# Minibinder variants against a BlaI/MecI/CopY family regulator

The target was a BlaI/MecI/CopY family transcriptional regulator from Actinomycetota.

Target sequence: MRRFGELEAVIMDCLWTWRRPVTAREVERHLRTRREIAYTTVTTVMENLHRKGWLRRHREGRAYVYQPVHSREDYAARLMHEALVLSTDHGTTFAHFLHRISAEESRALTRALNQLRREHGR

Starting binder: SEEERKREIRIKALSLILMAHIPDYLSREERREIVARLRSLREQTDDEELKADIDFAIKMLQQ

The predicted pose of the binder on its target:
Amino acid sequence: MRRFGELEAVIMDCLWTWRRPVTAREVERHLRTRREIAYTTVTTVMENLHRKGWLRRHREGRAYVYQPVHSREDYAARLMHEALVLSTDHGTTFAHFLHRISAEESRALTRALNQLRREHGR
Amino acid sequence: SEEERKREIRIKALSLILMAHIPDYLSREERREIVARLRSLREQTDDEELKADIDFAIKMLQQ
């Protein structure tokens, strides 16, 4: 899986933030406050995201409404895994990663490791 | 500095702890080496939570 393109990322960010099913028109109206964009461009990108399995859709009245299949955090984790697949030395990759992250991110990692330990160490 | 030393010890230990969570990619010899390194790092830190995570990683590697 590859990173989202610019417009895909913006649309997914909107949908993850809103946390409700929305139409392509609602997405287009929001994006138009910030950029020039055609409605047909928005629908094409959302249809592609649906085809890729990132959005599900259903009809509400005469229009499709869309919502994310996967969370923002699931997308982030998939990107991390894809990046790790490029590595032939995972230990060195982890060391580089740990040197780059903030103190806050490092604490979040420690909390996640603590949780895994408590869940498994029963 | 002492702060930099503590940070580097923590980074080294966390890197090996992460390796322990994906052990299927490690040979028996690699697991033994990582256990030895984790034991050494354990003695270089006073961080009780890090020591607990080290101990759990060692347990996982020796399964």
């Amino acid at each position: 899986m590859r990173r989202f393109g610019e417009l895909e990322a913006v649309i997914m960010d909107c949908l993850w933030t809103w946390r409700r099913p929305v139409t392509a028109r609602e997405v287009e109206r929001h994006l138009r406050t910030r950029r020039e964009i055609a409605y047909t461009t928005v629908t094409t990108v959302m249809e592609n995201l649906h085809r890729k399995g990132w959005l599900r859709r259903h009809r509400e009245g005469r229009a499709y409404v869309y919502q994310p299949v996967h969370s923002r955090e699931d997308y982030a984790a998939r990107l991390m895994h894809e990046a790790l697949v490029l590595s032939t030395d995972h230990g060195t990759t982890f060391a580089h990663f740990l040197h780059r992250i903030s103190a806050e991110e490092s604490r979040a990692l420690t909390r996640a490791l603590n949780q895994l330990r408590r869940e498994h160490g029963r | 500095s002492e702060e930099e030393r503590k940070r580097e010890i923590r980074i080294k230990a966390l890197s090996l702890i992460l390796m322990a969570h994906i052990p299927d990619y490690l040979s028996r010899e690699e697991r033994r080496e990582i256990v030895a390194r984790l034991r050494s790092l354990r003695e270089q830190t006073d961080d009780e939570e890090l020591k607990a995570d080290i101990d759990f990683a060692i347990k996982m590697l020796q399964q």

All structures and outcomes here were computed, so each verdict reflects a predicted interface rather than a measured affinity.

## Alanine in place of Ser15, isoleucine in place of Leu18

The bottom line on alanine at binder position 15 with isoleucine at 18 was much poorer predicted binding. In the binder's first helix, Ser15 had hydrogen-bonded to the backbone of target Gly91, and Leu18 had rested against target Phe94 and Leu109. The variant could not be placed reliably on the target. Alanine lacks the hydroxyl and isoleucine branches closer to the backbone, so either could have spoiled the fit.

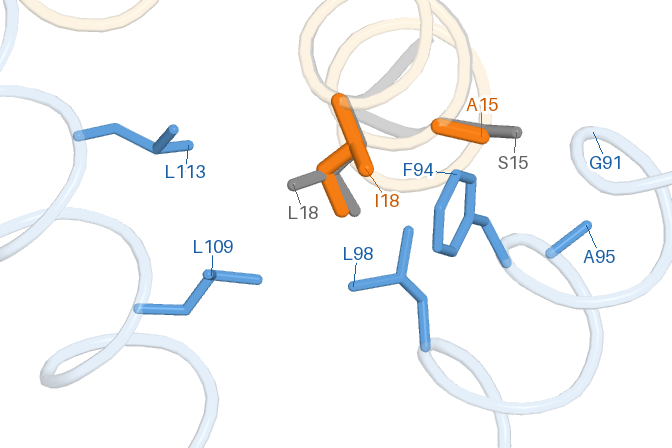
Ala15 and Ile18 overlaid on the earlier pose near target Gly91, Phe94 and Leu109, with old side chains gray, new ones orange and target residues blue. Throughout, dashed lines are the polar contacts of just the one model drawn; the discussion ignores those that don't recur across predictions.

## Methionine in place of Ile22

Versus the running best, methionine at binder position 22 was predicted to bind better. From this loop position, isoleucine had contacted only target Phe94, whereas methionine also reached target Leu84 and His90. The longer, flexible side chain probably covered this largely nonpolar patch more fully. Met22 was carried forward.

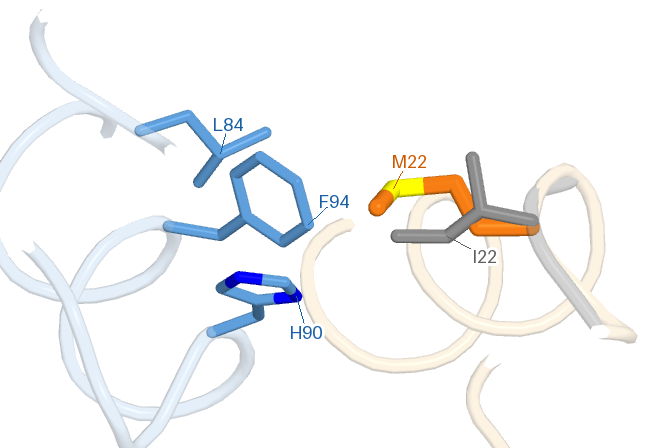
Methionine in place of Ile22, with target Leu84, His90 and Phe94.

## Proline in place of Glu49, leucine in place of Phe56

For proline at binder position 49 with leucine at 56, the computed binding verdict was strongly unfavorable. In the binder's third helix, Glu49 had hydrogen-bonded to target Asn114, and Phe56 had lain against target Arg117 and His120. No dependable complex emerged. Proline cannot make that hydrogen bond and may distort a helix, while leucine lacks a flat aromatic face, but these effects were not separated.

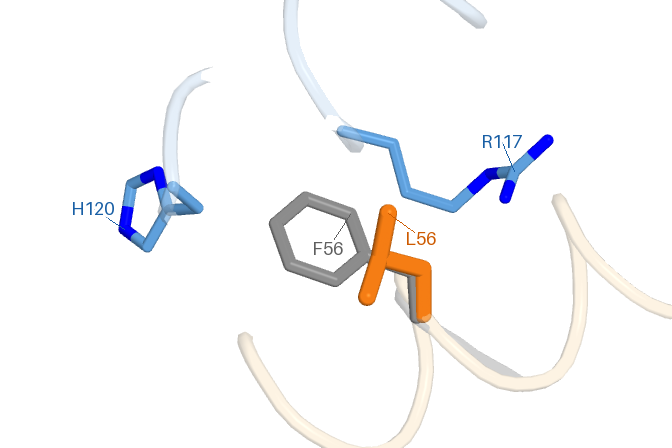
Leucine in place of Phe56, overlaid on the earlier pose beside target Arg117 and His120.

## Glycine in place of Asp53, glutamate in place of Lys59

With glycine at 53 and glutamate at 59, both in the third helix, the modelled binder appeared to bind less tightly. Binder Asp53 had formed a salt bridge with target Arg117, whereas Gly53 made a backbone hydrogen bond to target Asn114. Binder position 59, previously without a steady partner, took over the bridge.

Elsewhere, binder Met19 gained contact with target His90, and binder Glu49 met target Arg111 and bonded to Asn114 through its backbone instead. Packing was lost between binder Glu8 and target His99, and between binder Ile17 and target Leu113. Glycine may have loosened the helix more than the relocated bridge could offset.

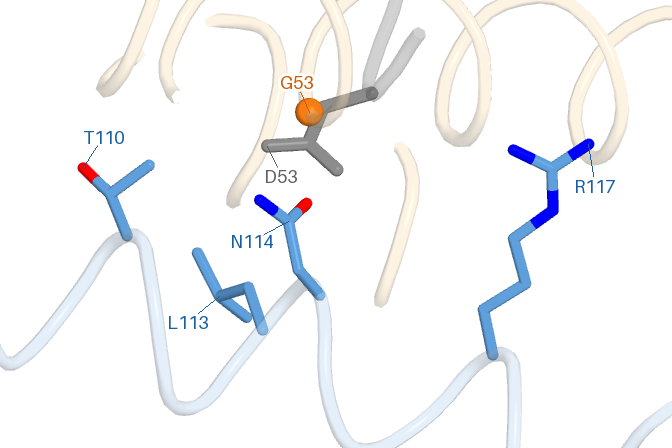
Glycine in place of Asp53, with target Thr110, Leu113, Asn114 and Arg117.

## Threonine in place of Arg10, glutamine in place of Phe56

Once threonine stood at 10 and glutamine at 56, the binder was expected to grip far more loosely than the running best. Arg10, in its first helix, had hydrogen-bonded to target Ser106 and Thr110, while its Phe56 had covered target Arg117 and His120. The new binding mode was uncertain. Threonine's short reach, glutamine's lack of a ring, or both may have been responsible.

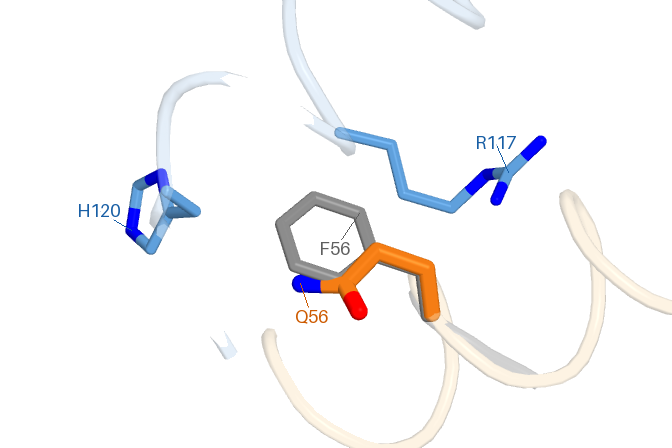
Glutamine in place of Phe56, overlaid on the earlier pose near target Arg117 and His120.

## Phenylalanine in place of Leu18, threonine in place of Ala52

Phenylalanine at binder position 18 with threonine at 52 came down to much poorer predicted binding. Leu18 had fitted against target Phe94 and Leu109, and Ala52, in the third helix, had only grazed target Arg117. The model gave no trustworthy new contacts. A rigid ring might have crowded the leucine site, and threonine generally suits helices less well than alanine.

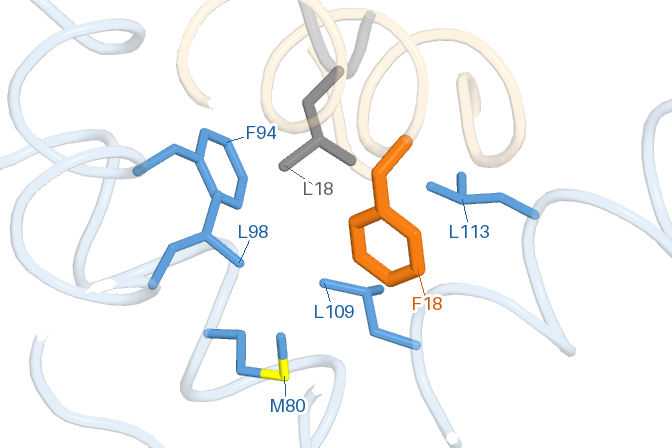
Phenylalanine in place of Leu18, among target Met80, Phe94, Leu98, Leu109 and Leu113.

## Tyrosine in place of Leu26, isoleucine in place of Asp53

Compared with the running best, the binder with tyrosine at 26 and isoleucine at 53 was predicted to bind better. In its loop, Leu26 had lacked a steady partner, and Tyr26 just brushed target His90. Binder Ile53 gave up the salt bridge to target Arg117 and settled against target Leu113 and Asn114, while binder Glu8 lost its packing against target His99. Nonpolar contact at 53 plausibly outweighed the bridge, although neither mutation was tested alone. Both were carried forward.

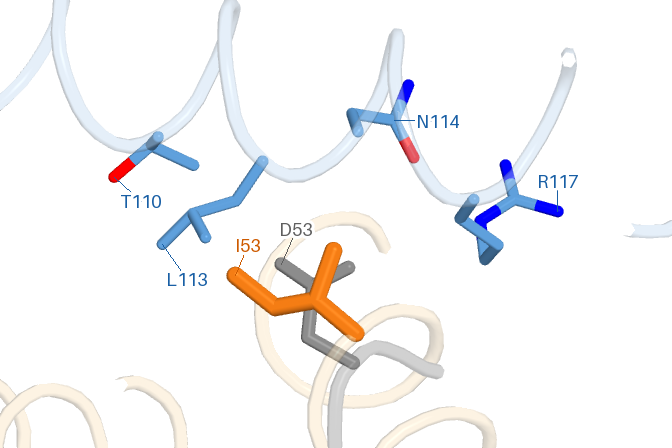
Isoleucine in place of Asp53, with target Thr110, Leu113, Asn114 and Arg117.

## Asparagine in place of Ile11, tryptophan in place of Leu18

For asparagine at binder position 11 with tryptophan at 18, the predicted binding verdict was heavily unfavorable. Along the first helix, Ile11 had leaned on target Leu98 and His99, and Leu18 on target Phe94 and Leu109. The variant found no convincing position. Added polarity at one hydrophobic site and excess bulk at the other were both plausible causes.

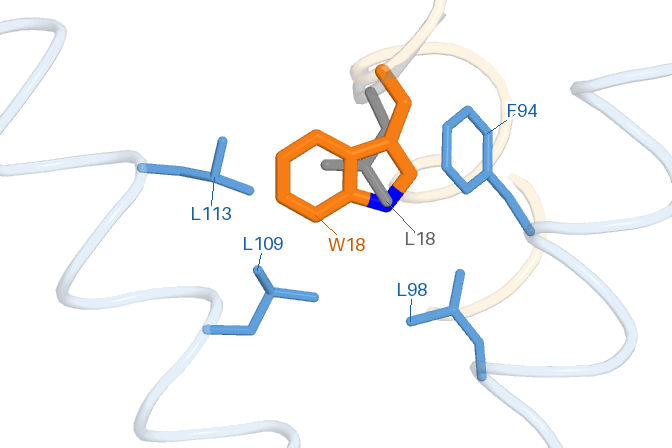
Tryptophan in place of Leu18, overlaid on the earlier pose among target Phe94, Leu98, Leu109 and Leu113.

## Lysine in place of Leu18

With lysine at 18, the binder appeared in the prediction to bind far less tightly. Its placement became unreliable, and this time the loss could be assigned to position 18 alone. Leucine had nestled against target Phe94 and Leu109, neither of which could compensate a buried charge, so the site probably required a nonpolar side chain.

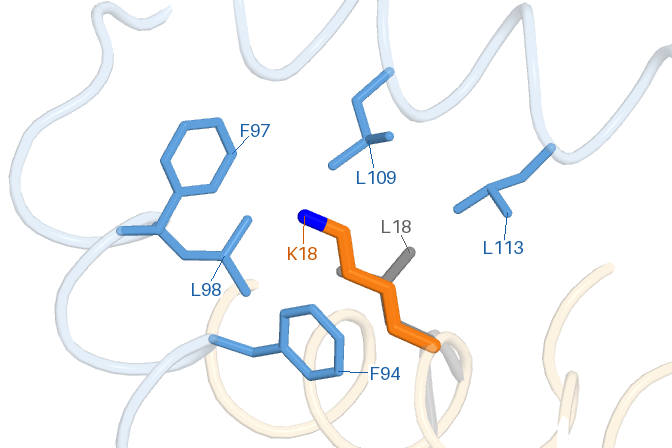
Lysine in place of Leu18, overlaid on the earlier pose near target Phe94, Phe97 and Leu109.

## Valine in place of Ser15, threonine in place of Met22

Once valine occupied 15 and threonine 22, the binder was predicted to hold the target much more loosely than the running best. Its Ser15 had bonded to the backbone of target Gly91, and its Met22 had contacted target His90 and Phe94. The new arrangement was unresolved. Valine may have been too bulky so near the target backbone, and threonine too short to span the methionine's patch.

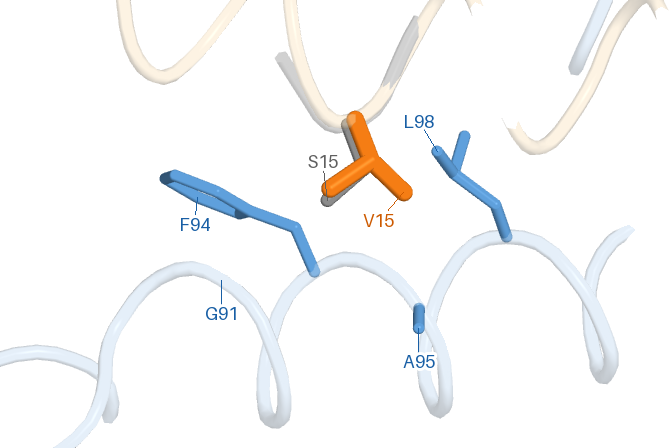
Valine in place of Ser15, with target Gly91, Phe94, Ala95 and Leu98.

## Threonine in place of Tyr26, arginine in place of Phe56

The upshot of threonine at binder position 26 with arginine at 56 was far poorer computed binding. Tyr26 had only skimmed target His90, whereas Phe56 had pressed against target Arg117 and His120. No credible bound structure was obtained. Repulsion between the new arginine and target Arg117 was a reasonable suspect, though the loop mutation could also have contributed.

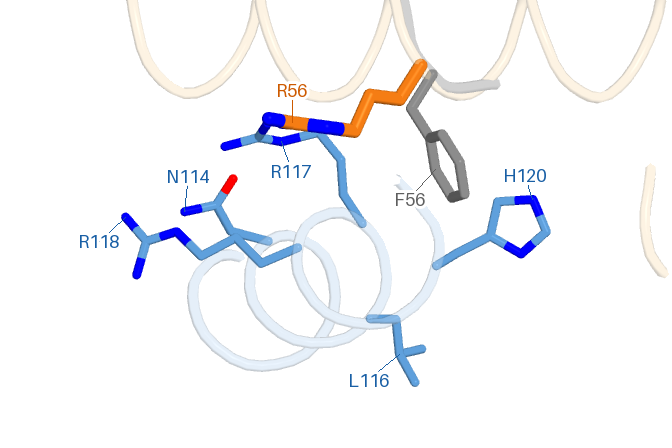
Arginine in place of Phe56, overlaid on the earlier pose near target Leu116, Arg117 and His120.

## Glutamate in place of Ala52

Versus the running best, glutamate at binder position 52 was predicted to bind about equally well. Ala52 by now sat against target Arg117, and glutamate kept that contact while adding a salt bridge. The cost of drawing charged groups out of water may have cancelled the attraction. The running best kept Ala52.

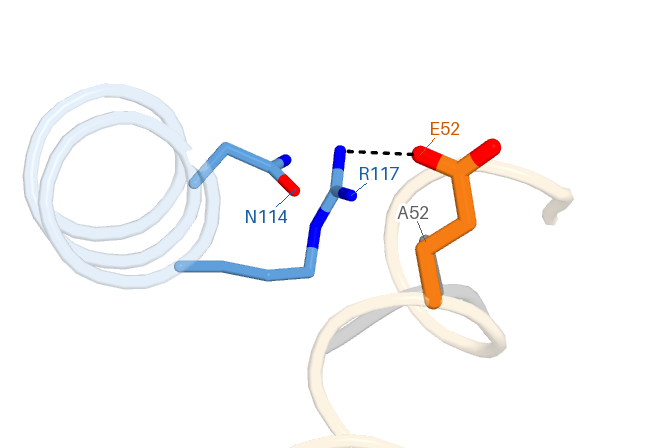
Glutamate in place of Ala52, beside target Asn114 and Arg117.

## Phenylalanine in place of Met22, glutamate in place of Phe56

On phenylalanine at binder position 22 with glutamate at 56, the modelled binding verdict was strongly unfavorable. Phe22 retained target Phe94 but exchanged target His90 for Leu84. Glu56 still lay against target Arg117, without a salt bridge, and no longer reached target His120. Binder His21 gained contact with target Leu113. Lost packing at either target histidine could have mattered.

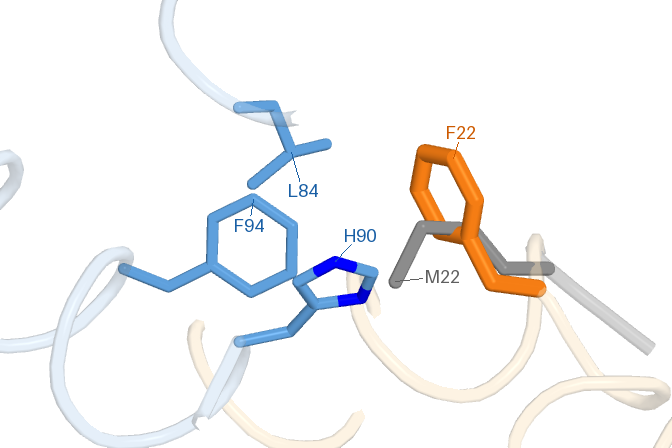
Phenylalanine in place of Met22, with target Leu84, His90 and Phe94.

## Valine in place of Arg10

With valine at 10, the modelled binder appeared to bind much less tightly. Arg10 had hydrogen-bonded to the side chains of target Ser106 and Thr110 and to the Ser106 backbone. Without it, the complex was poorly defined. Valine is short and has no polar group, so this single mutation suggested that those bonds helped anchor the first helix.

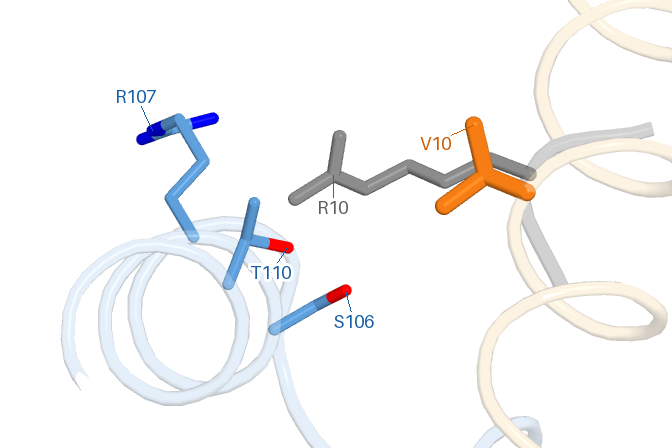
Valine in place of Arg10, near target Ser106, Arg107 and Thr110.

## Serine in place of Arg7

Once serine replaced Arg7, the binder was expected to grip far more loosely than the running best. Arg7 had reached from the first helix to hydrogen-bond with the backbone of target His99, while serine made no lasting target contact. Serine can also donate a hydrogen bond, but was presumably too short to cross the gap.

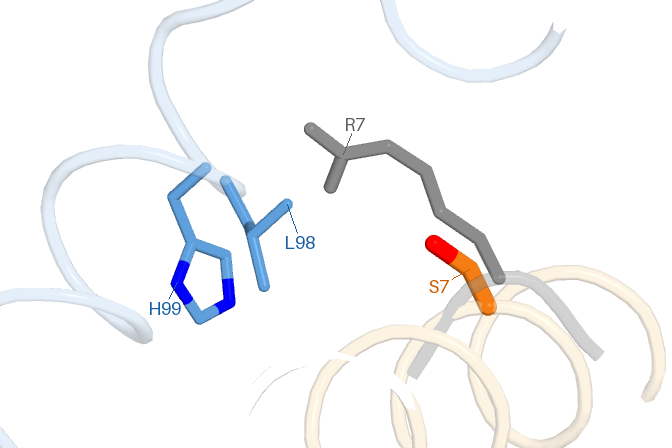
Serine in place of Arg7, near target Leu98 and His99.

## Valine in place of Arg10, leucine in place of Phe56

The bottom line on valine at binder position 10 with leucine at 56 was much poorer predicted binding. The pair removed the arginine bonded to target Ser106 and Thr110 and the ring against target Arg117 and His120, leaving the binder's position in doubt. Val10 had already caused a large loss alone, so this variant said little about Leu56.

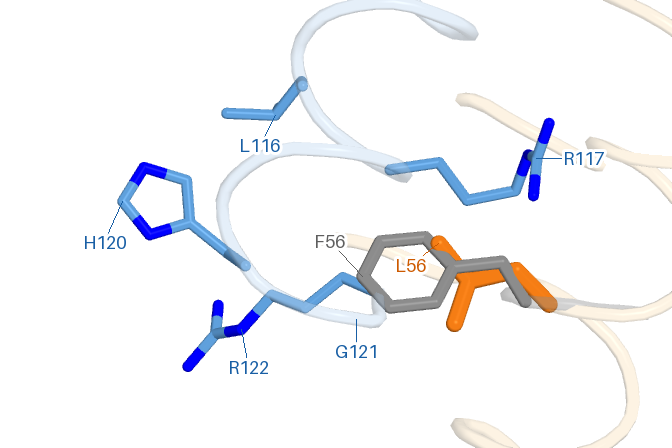
Leucine in place of Phe56, with target Leu116, Arg117, His120 and Arg122.

## Methionine in place of Ile53, leucine in place of Met60

Against the running best, the binder with methionine at 53 and leucine at 60 was predicted to bind better. Met53 kept isoleucine's contacts with target Leu113 and Asn114 and extended to target Thr110. Position 60, also in the third helix, had no consistent target contact before or after.

Binder Glu8 regained packing against target His99, and binder Leu18 reached target Leu113. Binder Ile17, Glu49 and Ala52 lost contact with target Leu113, Thr110 and Arg117, respectively. Methionine's reach offered a likely explanation, but an indirect effect of Leu60 could not be excluded. Both were kept.

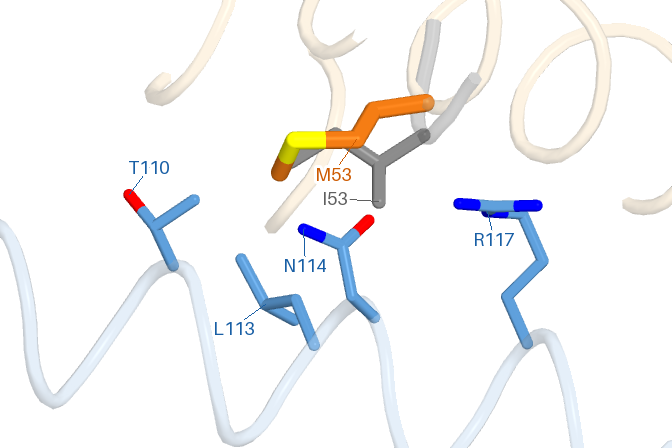
Methionine in place of Ile53, with target Thr110, Leu113, Asn114 and Arg117.

## Met22, Tyr26, Met53 and Leu60 together

The overall best design carried these four mutations. It had a confidently modelled interface and was predicted to bind far better than the starting binder.

Final binder: SEEERKREIRIKALSLILMAHMPDYYSREERREIVARLRSLREQTDDEELKAMIDFAIKLLQQ

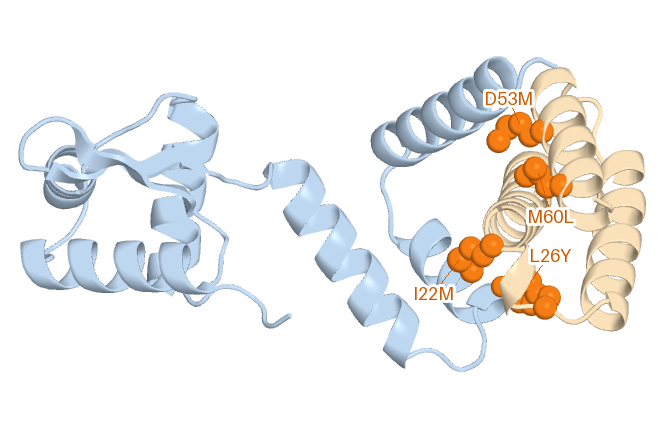
The final complex, with the target pale blue, the binder pale orange and side chains that differ from the start as orange spheres.

## What the predictions favored

In the binder's first helix, the predictions favored a hydrophobic core: Ile11, Leu14, Leu18 and Met19 against a target surface that included Phe94, Leu98, Leu109 and Leu113. Lysine at 18 was very costly, and isoleucine, phenylalanine and tryptophan there all fared badly in paired mutations. Long hydrogen-bond donors were favored beside this core, since shortening either binder Arg7 (to target His99) or Arg10 (to target Thr110) sharply reduced predicted binding. Small, polar binder Ser15 suited the backbone of target Gly91, although it was never changed alone.

Long, flexible nonpolar side chains were favored at binder position 22, against target Leu84, His90 and Phe94, and at 53, against target Thr110, Leu113 and Asn114. Only the gain at 22 was isolated. Around the edges, binder Tyr25 and Tyr26 met target His90, while binder Glu8, Glu49 and Lys59 met target His99, Asn114 and Arg122, respectively.

An aromatic ring appeared preferable at binder position 56, against target Arg117 and His120, because every variant lacking Phe56 fared far worse, though each carried a second mutation. Salt bridges to target Arg117 brought no evident advantage. Overall, the predictions favored extending nonpolar packing at binder positions 22 and 53 and keeping Phe56, while avoiding a buried charge at 18 or short side chains at 7 and 10.